The target is the DNA-binding transcriptional regulator BolA.

Target sequence: MNANAAPSDDAVAQALARVRVALAELSPTVLELEDESHRHEGHGGHRAGQLTHLRVRIVSEAFRGQGRLARHRAVNGLLADEIARGLHALAIEAKAPGE

Starting nanobody, numbered sequentially along the chain: EVQLLESGGGEVQPGGSLRLSCAASGFTFSSYSMSWYRQAPGKQREWVSTIFPDGPTIYAESVKGRFTISRDNAKNTLYLQMSSLRAEDTAVYYCAALKIIIDEGEVPTEEFLDYWGQGTLVTVKP

Co-folded model of the target and the binder:
């Protein structure tokens, strides 16, 4: 039944789903995403249909031996489409297993 | 070819004001975080301020309340309004650009920065 689908609420959910698909390229053992868009704006839902601020916690063997810059670049590169759509703040915790 | 060209430096008395500009070309200015750094004689380069693509700003404690960073995306220009200048503000001031997005409270490290300008000298007279 389609009565409870809200089109404007779907946009952030769709963006988060695209982020999960993109970051799956790293075969993460942990992938936690948190939309922080409304927390950082401070006033009720400005641009509420849009992912602008994202916290990522990701654990992947692909990060083994990489420094912080390389890990940030890897995540930024995989999220290029979302950055083009308006994502402009990205808090990243990227680790290899056991770090 | 990317260029960042600083201007507006010069000599000023203590307590005075200057406005620095950084003209950018060769990249999509509006999508970059822009920063000012400075290097005093005999010291390491230090971060001064950053403005993010959507407008938020952060400042080093030593300049808070005295310096204001701003950008004009239509003119591809970054600015630094400096007031209440002190002898310790004497330095070469550099414009820098960062493509990789980070959290909007995070000070960019120099190794993250994609482009640097040639610098403009600010001298605050004793």
């Amino acid at each position: 039944m389609n009565a409870n689908a809200a089109p404007s609420d779907d946009a952030v959910a769709q963006a988060l789903a695209r982020v999960r698909v993109a970051l799956a390229e790293l075969s993460p053992t942990v992938l936690e995403l948190e939309d922080e868009s409304h927390r950082h704006e401070g006033h009720g839902g400005h641009r509420a249909g849009q992912l602008t601020h994202l916290r990522v916690r990701i654990v992947s063997e692909a990060f083994r031996g990489q420094g912080r810059l390389a890990r940030h670049r890897a995540v930024n590169g995989l999220l290029a489409d979302e950055i083009a759509r308006g994502l402009h703040a990205l808090a990243i915790e990227a680790k290899a297993p056991g770090e | 070819e990317v260029q960042l060209l600083e201007s507006g430096g010069g000599e000023v008395q203590p307590g005075g004001s200057l406005r620095l500009s950084c003209a950018a070309s060769g990249f999509t200015f509006s999508s970059y975080s822009m920063s000012w750094y400075r290097q005093a004689p005999g010291k390491q380069r230090e971060w001064v301020s950053t403005i993010f693509p959507d407008g938020p700003t952060i400042y080093a404690e030593s300049v808070k309340g005295r310096f204001t960073i701003s950008r004009d995306n239509a003119k591809n220009t970054l600015y630094l309004q400096m007031s209440s200048l002190r002898a310790e503000d004497t330095a070469v001031y550099y414009c820098a650009a960062l493509k990789i997005i980070i959290d909007e409270g995070e000070v960019p490290t120099e190794e993250f920065l994609d482009y640097w300008g040639q610098g403009t000298l600010v001298t605050v007279k004793p």

Every structure described here, and every gain, loss or lack of change in binding, is computed rather than measured.

## Variant 1: I101P

With I101P, in the binder's CDR3, predicted binding suffers. Neither the starting design nor this variant settles into a reliable complex, so there are no contacts to compare. Proline removes a backbone NH and restricts the loop, which may be the cost.

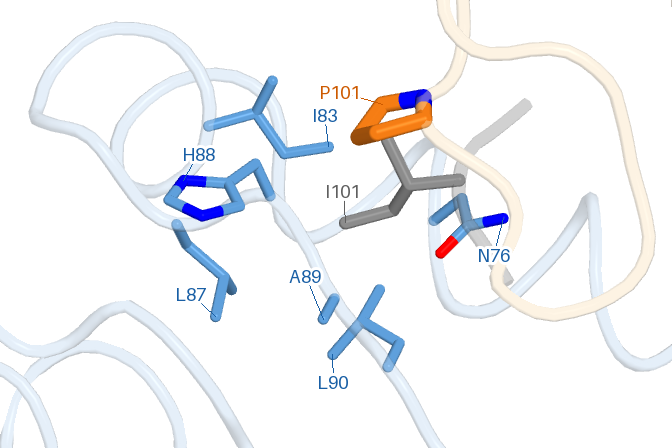
I101P, with the old side chain in gray, the new one in orange, and target residues including N76, I83 and L90 in blue. Here and below, any dashes link polar atoms that lie close in one sampled model; only those that persist from model to model count as bonds in the text.

## Variant 2: I101N

I101N comes up as a predicted loss of affinity. Asparagine puts a polar amide in place of a hydrocarbon side chain, but the binder's placement remains uncertain and I cannot tie the loss to any contact.

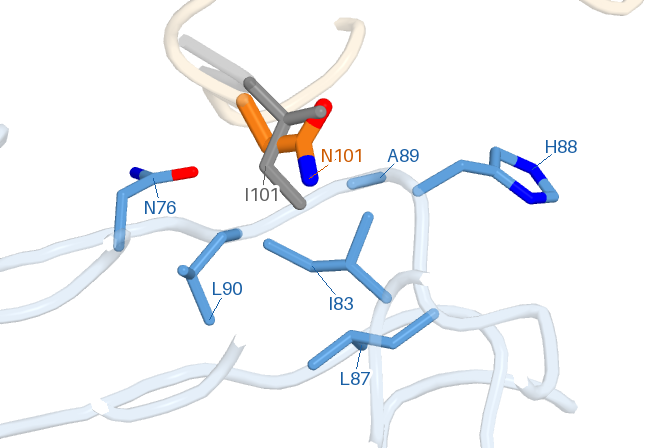
I101N beside target N76, I83 and L87 through L90.

## Variant 3: I101M

When I101M is present, the binder's hold is expected to loosen. Methionine is nonpolar like isoleucine, though unbranched and more flexible, so hydrophobicity alone seems insufficient. Again there is no trustworthy complex to inspect.

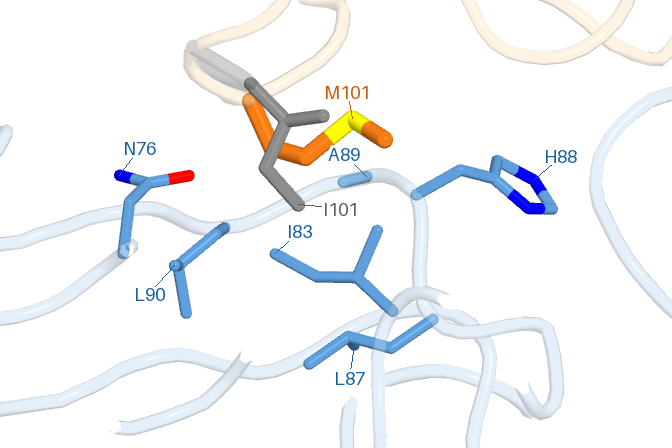
I101M with target N76, I83, H88 and L90 nearby.

## Variant 4: D103V

D103V is predicted to disfavor complex formation. It trades a CDR3 carboxylate for a small, branched hydrophobe. Neither version docks convincingly, so the cause is unresolved, and the starting design remains the parent.

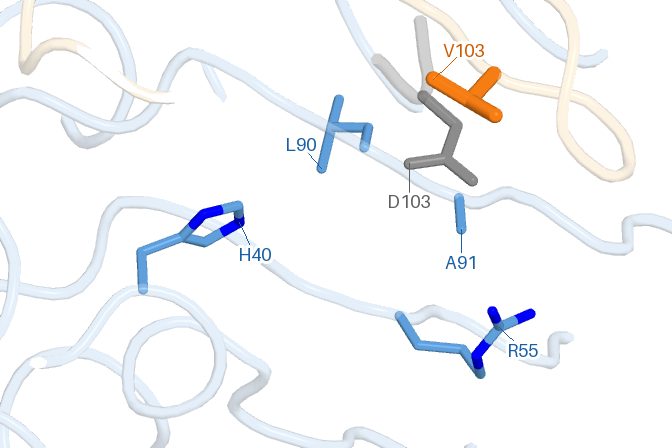
D103V among target H40, R55, L90 and A91.

## Variant 5: I100L

The I100L variant's modelled engagement with BolA intensifies greatly. A defined complex now appears, with L100 of CDR3 lying against H72, R73 and N76 on a target helix. Leucine has the same volume as isoleucine but branches one carbon farther from the backbone, which probably lets it seat better on that helix. This variant becomes the parent.

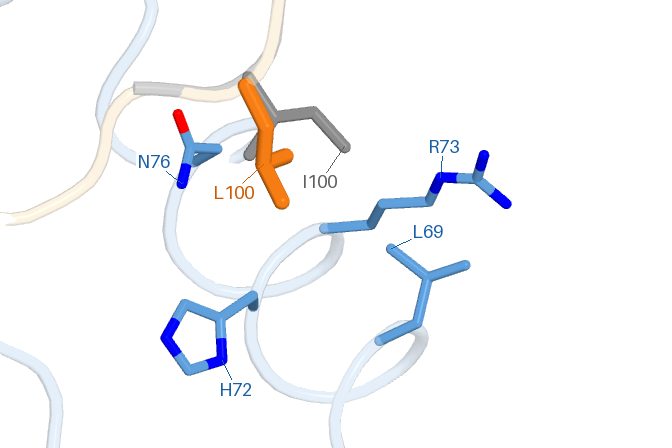
I100L against target L69, H72, R73 and N76.

## Variant 6: I102K

As for I102K, predicted binding suffers badly. In the parent, binder I102 makes a main-chain hydrogen bond to the backbone of target L90, attaching CDR3 to a BolA strand. With lysine the docking becomes uncertain. Lysine could make the same backbone bond, so I suspect its long, charged side chain is poorly accommodated.

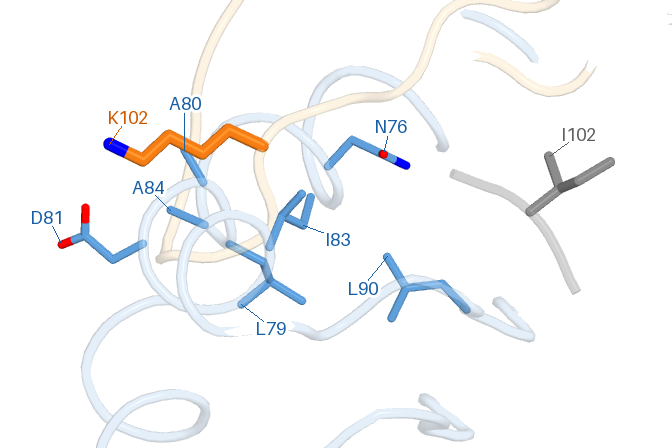
I102K laid onto the parent's pose, with target residues including N76, I83 and L90.

## Variant 7: I101F

I101F registers as a large computed loss of affinity. The parent's I101 hydrogen-bonds through its backbone to target N76 and rests against I83, H88, A89 and L90. With phenylalanine, no dependable arrangement remains. A ring seems reasonable for this fairly nonpolar patch, and the contacts do not explain why this one fares so poorly.

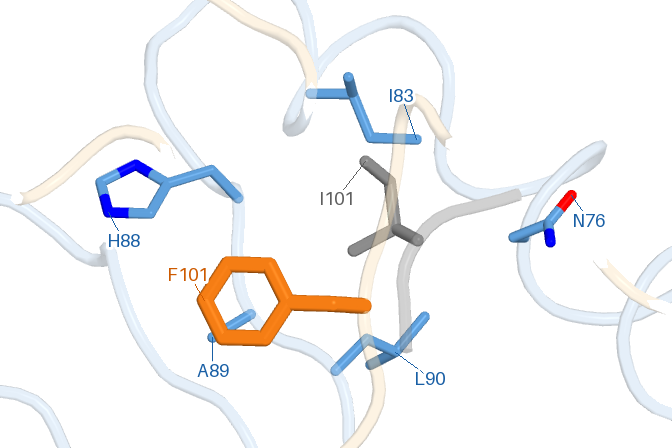
I101F near target N76, I83, H88, A89 and L90.

## Variant 8: L100H

With L100H in place, the binder's hold is expected to loosen sharply. Leucine's packing against target H72, R73 and N76 gives way to an ill-defined complex. A flat, polar imidazole is presumably a poor substitute for an aliphatic group nestled among those side chains.

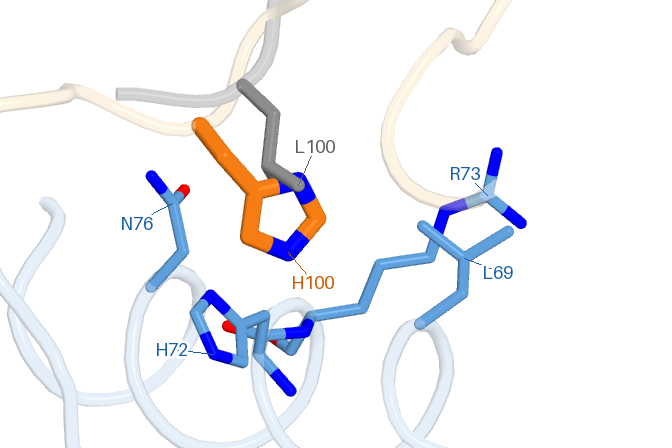
L100H beside target L69, H72, R73 and N76.

## Variant 9: E104N

E104N is predicted to disfavor the complex strongly. In the parent, E104 of CDR3 hydrogen-bonds to target H53 and lies against A89, whereas the variant cannot be placed reliably. Asparagine is both shorter and uncharged, so lost reach, lost charge or both could be responsible.

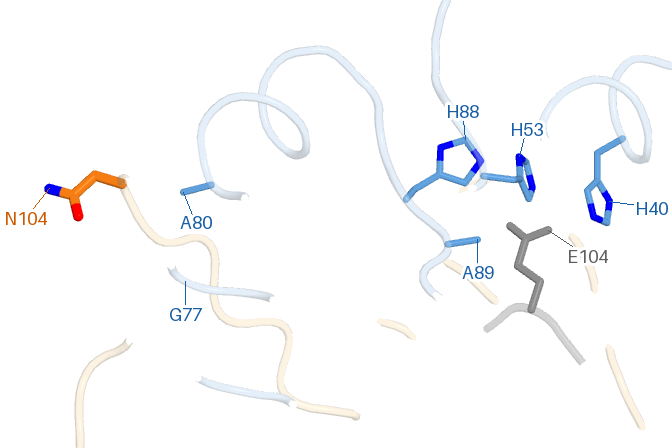
E104N superimposed on the parent's pose, with target residues including H53, H88 and A89.

## Variant 10: P53R

The P53R variant engages BolA far more strongly in the prediction. Neither proline nor arginine at this CDR2 position keeps a persistent contact with the target, so direct interactions do not explain the gain. Releasing proline's backbone constraint may help the loop, or the added charge may matter. P53R joins I100L in the parent.

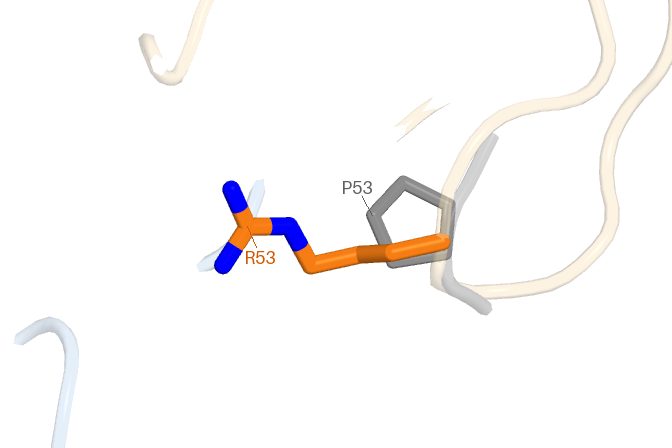
P53R, with no target residue close enough to be drawn.

## Variant 11: I101Y

With I101Y, predicted binding improves. Tyrosine keeps the backbone hydrogen bond to target N76 and the packing against I83, H88 and L90, while the A89 contact drops out. Its ring may cover that patch better. It is tempting to credit the hydroxyl, given how phenylalanine fares, but that variant lacks P53R, so the comparison is not clean. Y101 is carried forward.

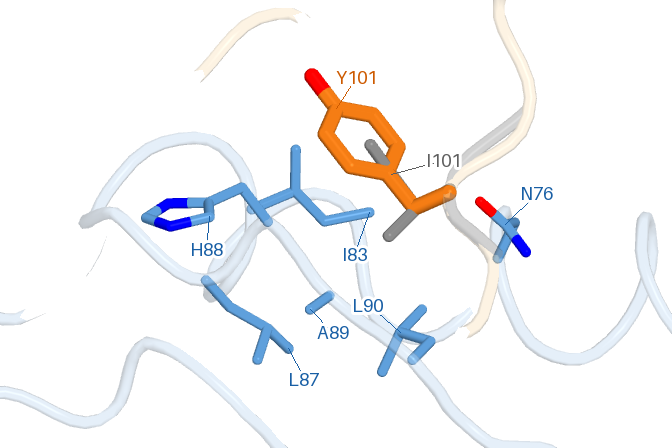
I101Y among target N76, I83 and L87 through L90.

## Variant 12: P56M

P56M shows a steep drop in computed affinity. The parent's P56, in CDR2, only grazes H43 in a target loop, yet the methionine variant has no well-defined binding mode. So light a contact hardly accounts for this, and I would guess that the proline helps shape CDR2.

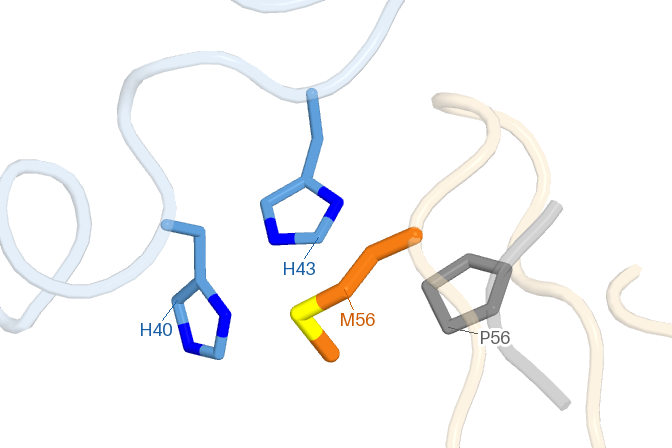
P56M near target H40 and H43.

## Variant 13: F112I

Once F112I is introduced, the binder's grip is expected to slacken considerably. F112, late in CDR3, spans R68, L69 and H72 on the target helix, while isoleucine reaches only L69. The broad ring, a good partner for arginine and histidine side chains, apparently supplies coverage that a smaller aliphatic group cannot.

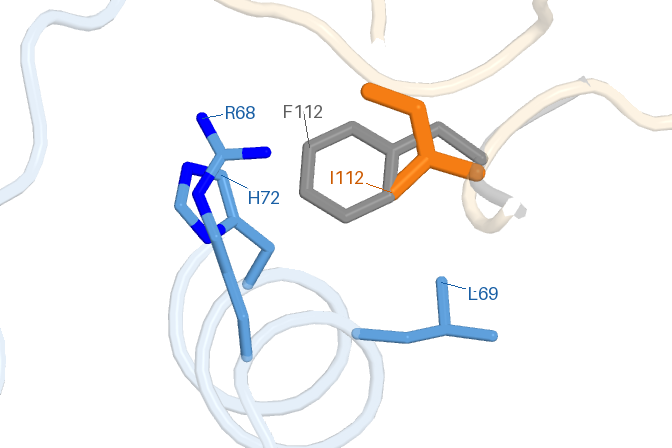
F112I against target R68, L69 and H72.

## Variant 14: L113Y

L113Y is predicted to leave complex formation essentially unaffected. Although this CDR3 position adjoins F112, neither leucine nor tyrosine makes lasting contact with BolA, which fits its tolerance of a larger side chain. The parent keeps L113.

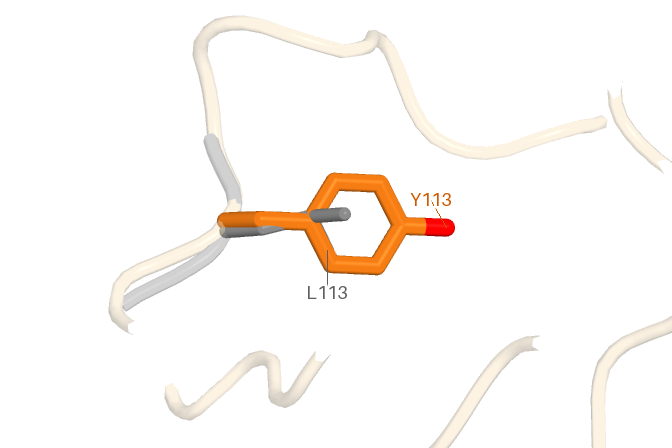
L113Y, with no target residue near enough to appear.

## Variant 15: I102V

The I102V variant's modelled engagement fades markedly. The parent has the main-chain bond between position 102 and target L90, but with valine the whole placement becomes doubtful. Only one carbon is removed, which suggests that side-chain bulk helps hold this stretch of CDR3 in position, though the contacts do not show how.

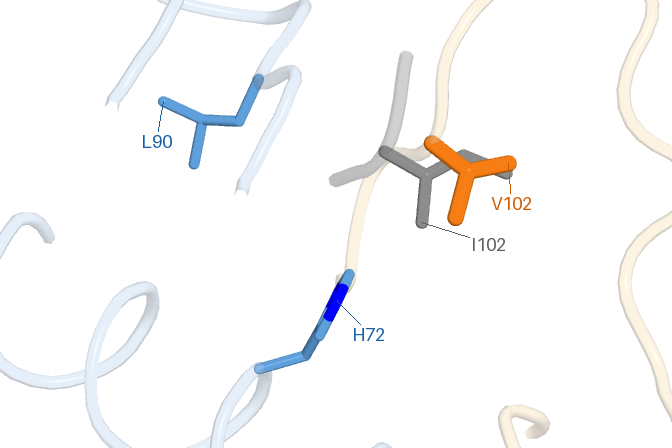
I102V with target H72 and L90.

## Variant 16: E111T

In the case of E111T, predicted binding suffers heavily. Binder E111 merely brushes target L69, yet threonine leaves the complex poorly determined. The interface offers little explanation. Losing the charge or adding a branch next to the backbone might alter the conformation of CDR3.

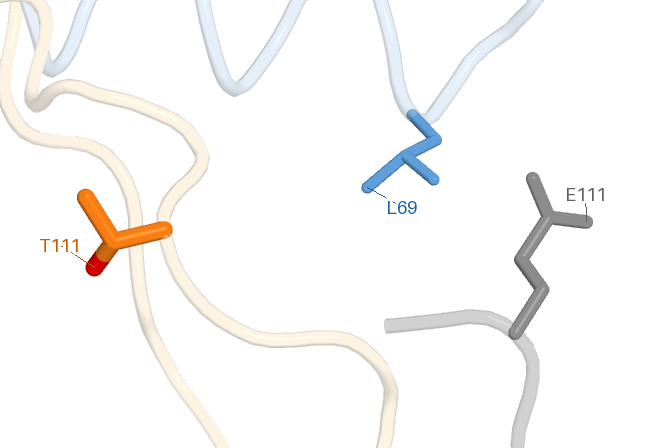
E111T overlaid on the parent's pose, beside target L69.

## Variant 17: I102L

I102L comes out about neutral for computed affinity. Leucine preserves the backbone bond to target L90, consistent with a need for a nonpolar side chain of isoleucine's size. Binder D103 also comes close to target E36, a pairing of like charges with no evident net cost. The parent retains I102.

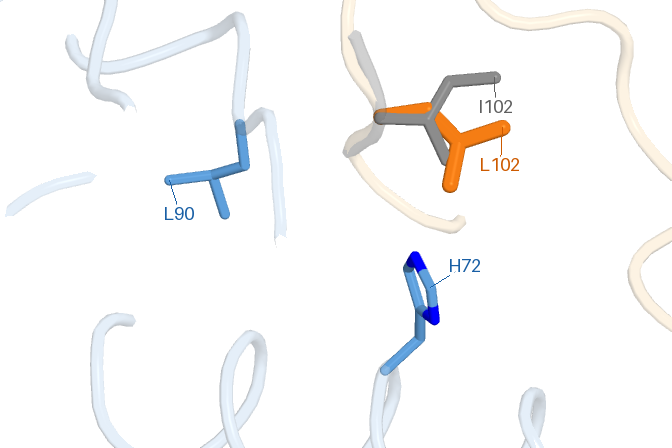
I102L alongside target H72 and L90.

## Variant 18: F112T

With F112T present, the hold on BolA is expected to weaken greatly. Where phenylalanine covers target R68, L69 and H72, threonine yields no credible docking. It is smaller and more polar, and together with F112I it suggests that this site needs a broad packing surface.

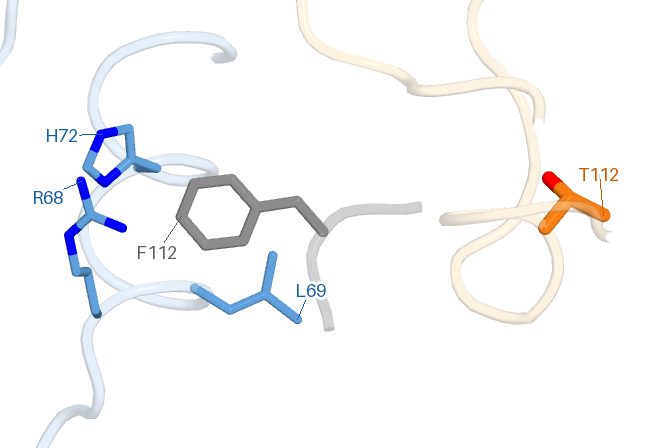
F112T laid onto the parent's pose, with target R68, L69 and H72.

## Variant 19: L100Q

L100Q is predicted to work strongly against complex formation. The parent's fit against target H72, R73 and N76 is replaced by an uncertain placement. Those neighbors are polar, but glutamine, like histidine, is no substitute for leucine, so I infer that nonpolar shape counts for more here than the ability to hydrogen-bond.

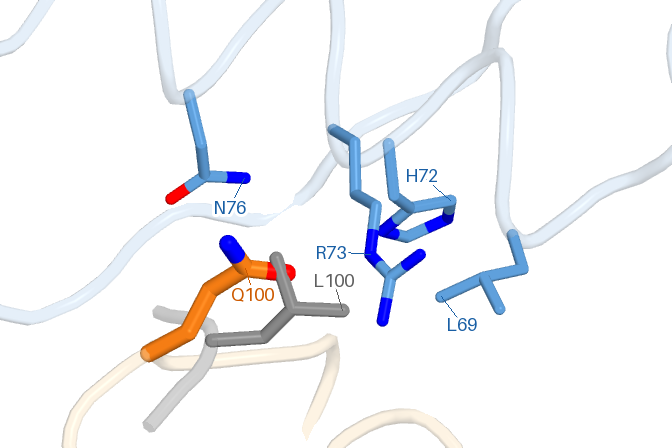
L100Q near target L69, H72, R73 and N76.

## The resulting design

The best design in the series is variant 11, which carries P53R, I100L and I101Y. It is predicted to bind far better than the start, and its interface is modelled with confidence.

Final sequence: EVQLLESGGGEVQPGGSLRLSCAASGFTFSSYSMSWYRQAPGKQREWVSTIFRDGPTIYAESVKGRFTISRDNAKNTLYLQMSSLRAEDTAVYYCAALKLYIDEGEVPTEEFLDYWGQGTLVTVKP

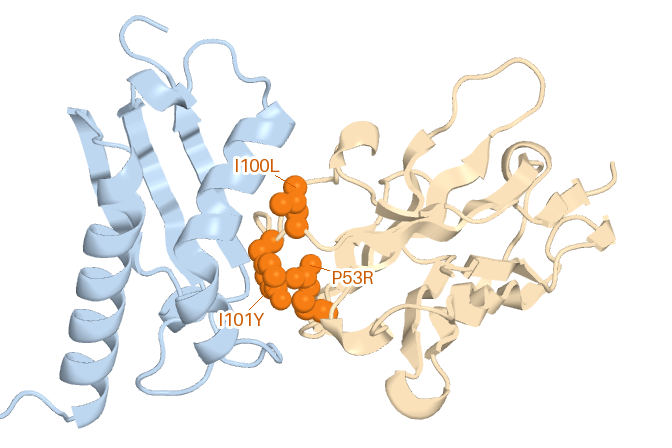
The whole final complex, with BolA in pale blue, the binder in pale orange, and the side chains changed by P53R, I100L and I101Y as orange spheres.

## What BolA wants from a binder

The predictions favor a CDR3 that covers a target helix while pairing with a target strand. On the helix, they favor leucine at binder position 100, against H72, R73 and N76, and phenylalanine at 112, across R68, L69 and H72. Binder T109 adds a hydrogen bond to target R68, though no variant tests it. Binder Y101 links the two surfaces, with its backbone bonded to target N76 and packing against I83, H88 and L90.

Along the strand, binder I102 and D103 both make main-chain hydrogen bonds with target L90, while D103 rests on A91 and E104 on A89. Side chains still matter here: position 102 does best with isoleucine or leucine, and the acids at 103 and 104 each outrank the one replacement tried.

In CDR2, binder D54 lies against target G45 and H88 and hydrogen-bonds to the latter. The models prefer arginine to proline at binder position 53 and favor keeping P56, as well as E111 in CDR3, even though all three make little or no target contact. Position 113 accepts leucine or tyrosine.

The predictions argue against isoleucine or polar residues at 100, lysine or valine at 102, and smaller side chains at 112. At 101, proline, asparagine, methionine and phenylalanine all fall below isoleucine in their respective parents, so the preference for tyrosine should not be extended to any large hydrophobe.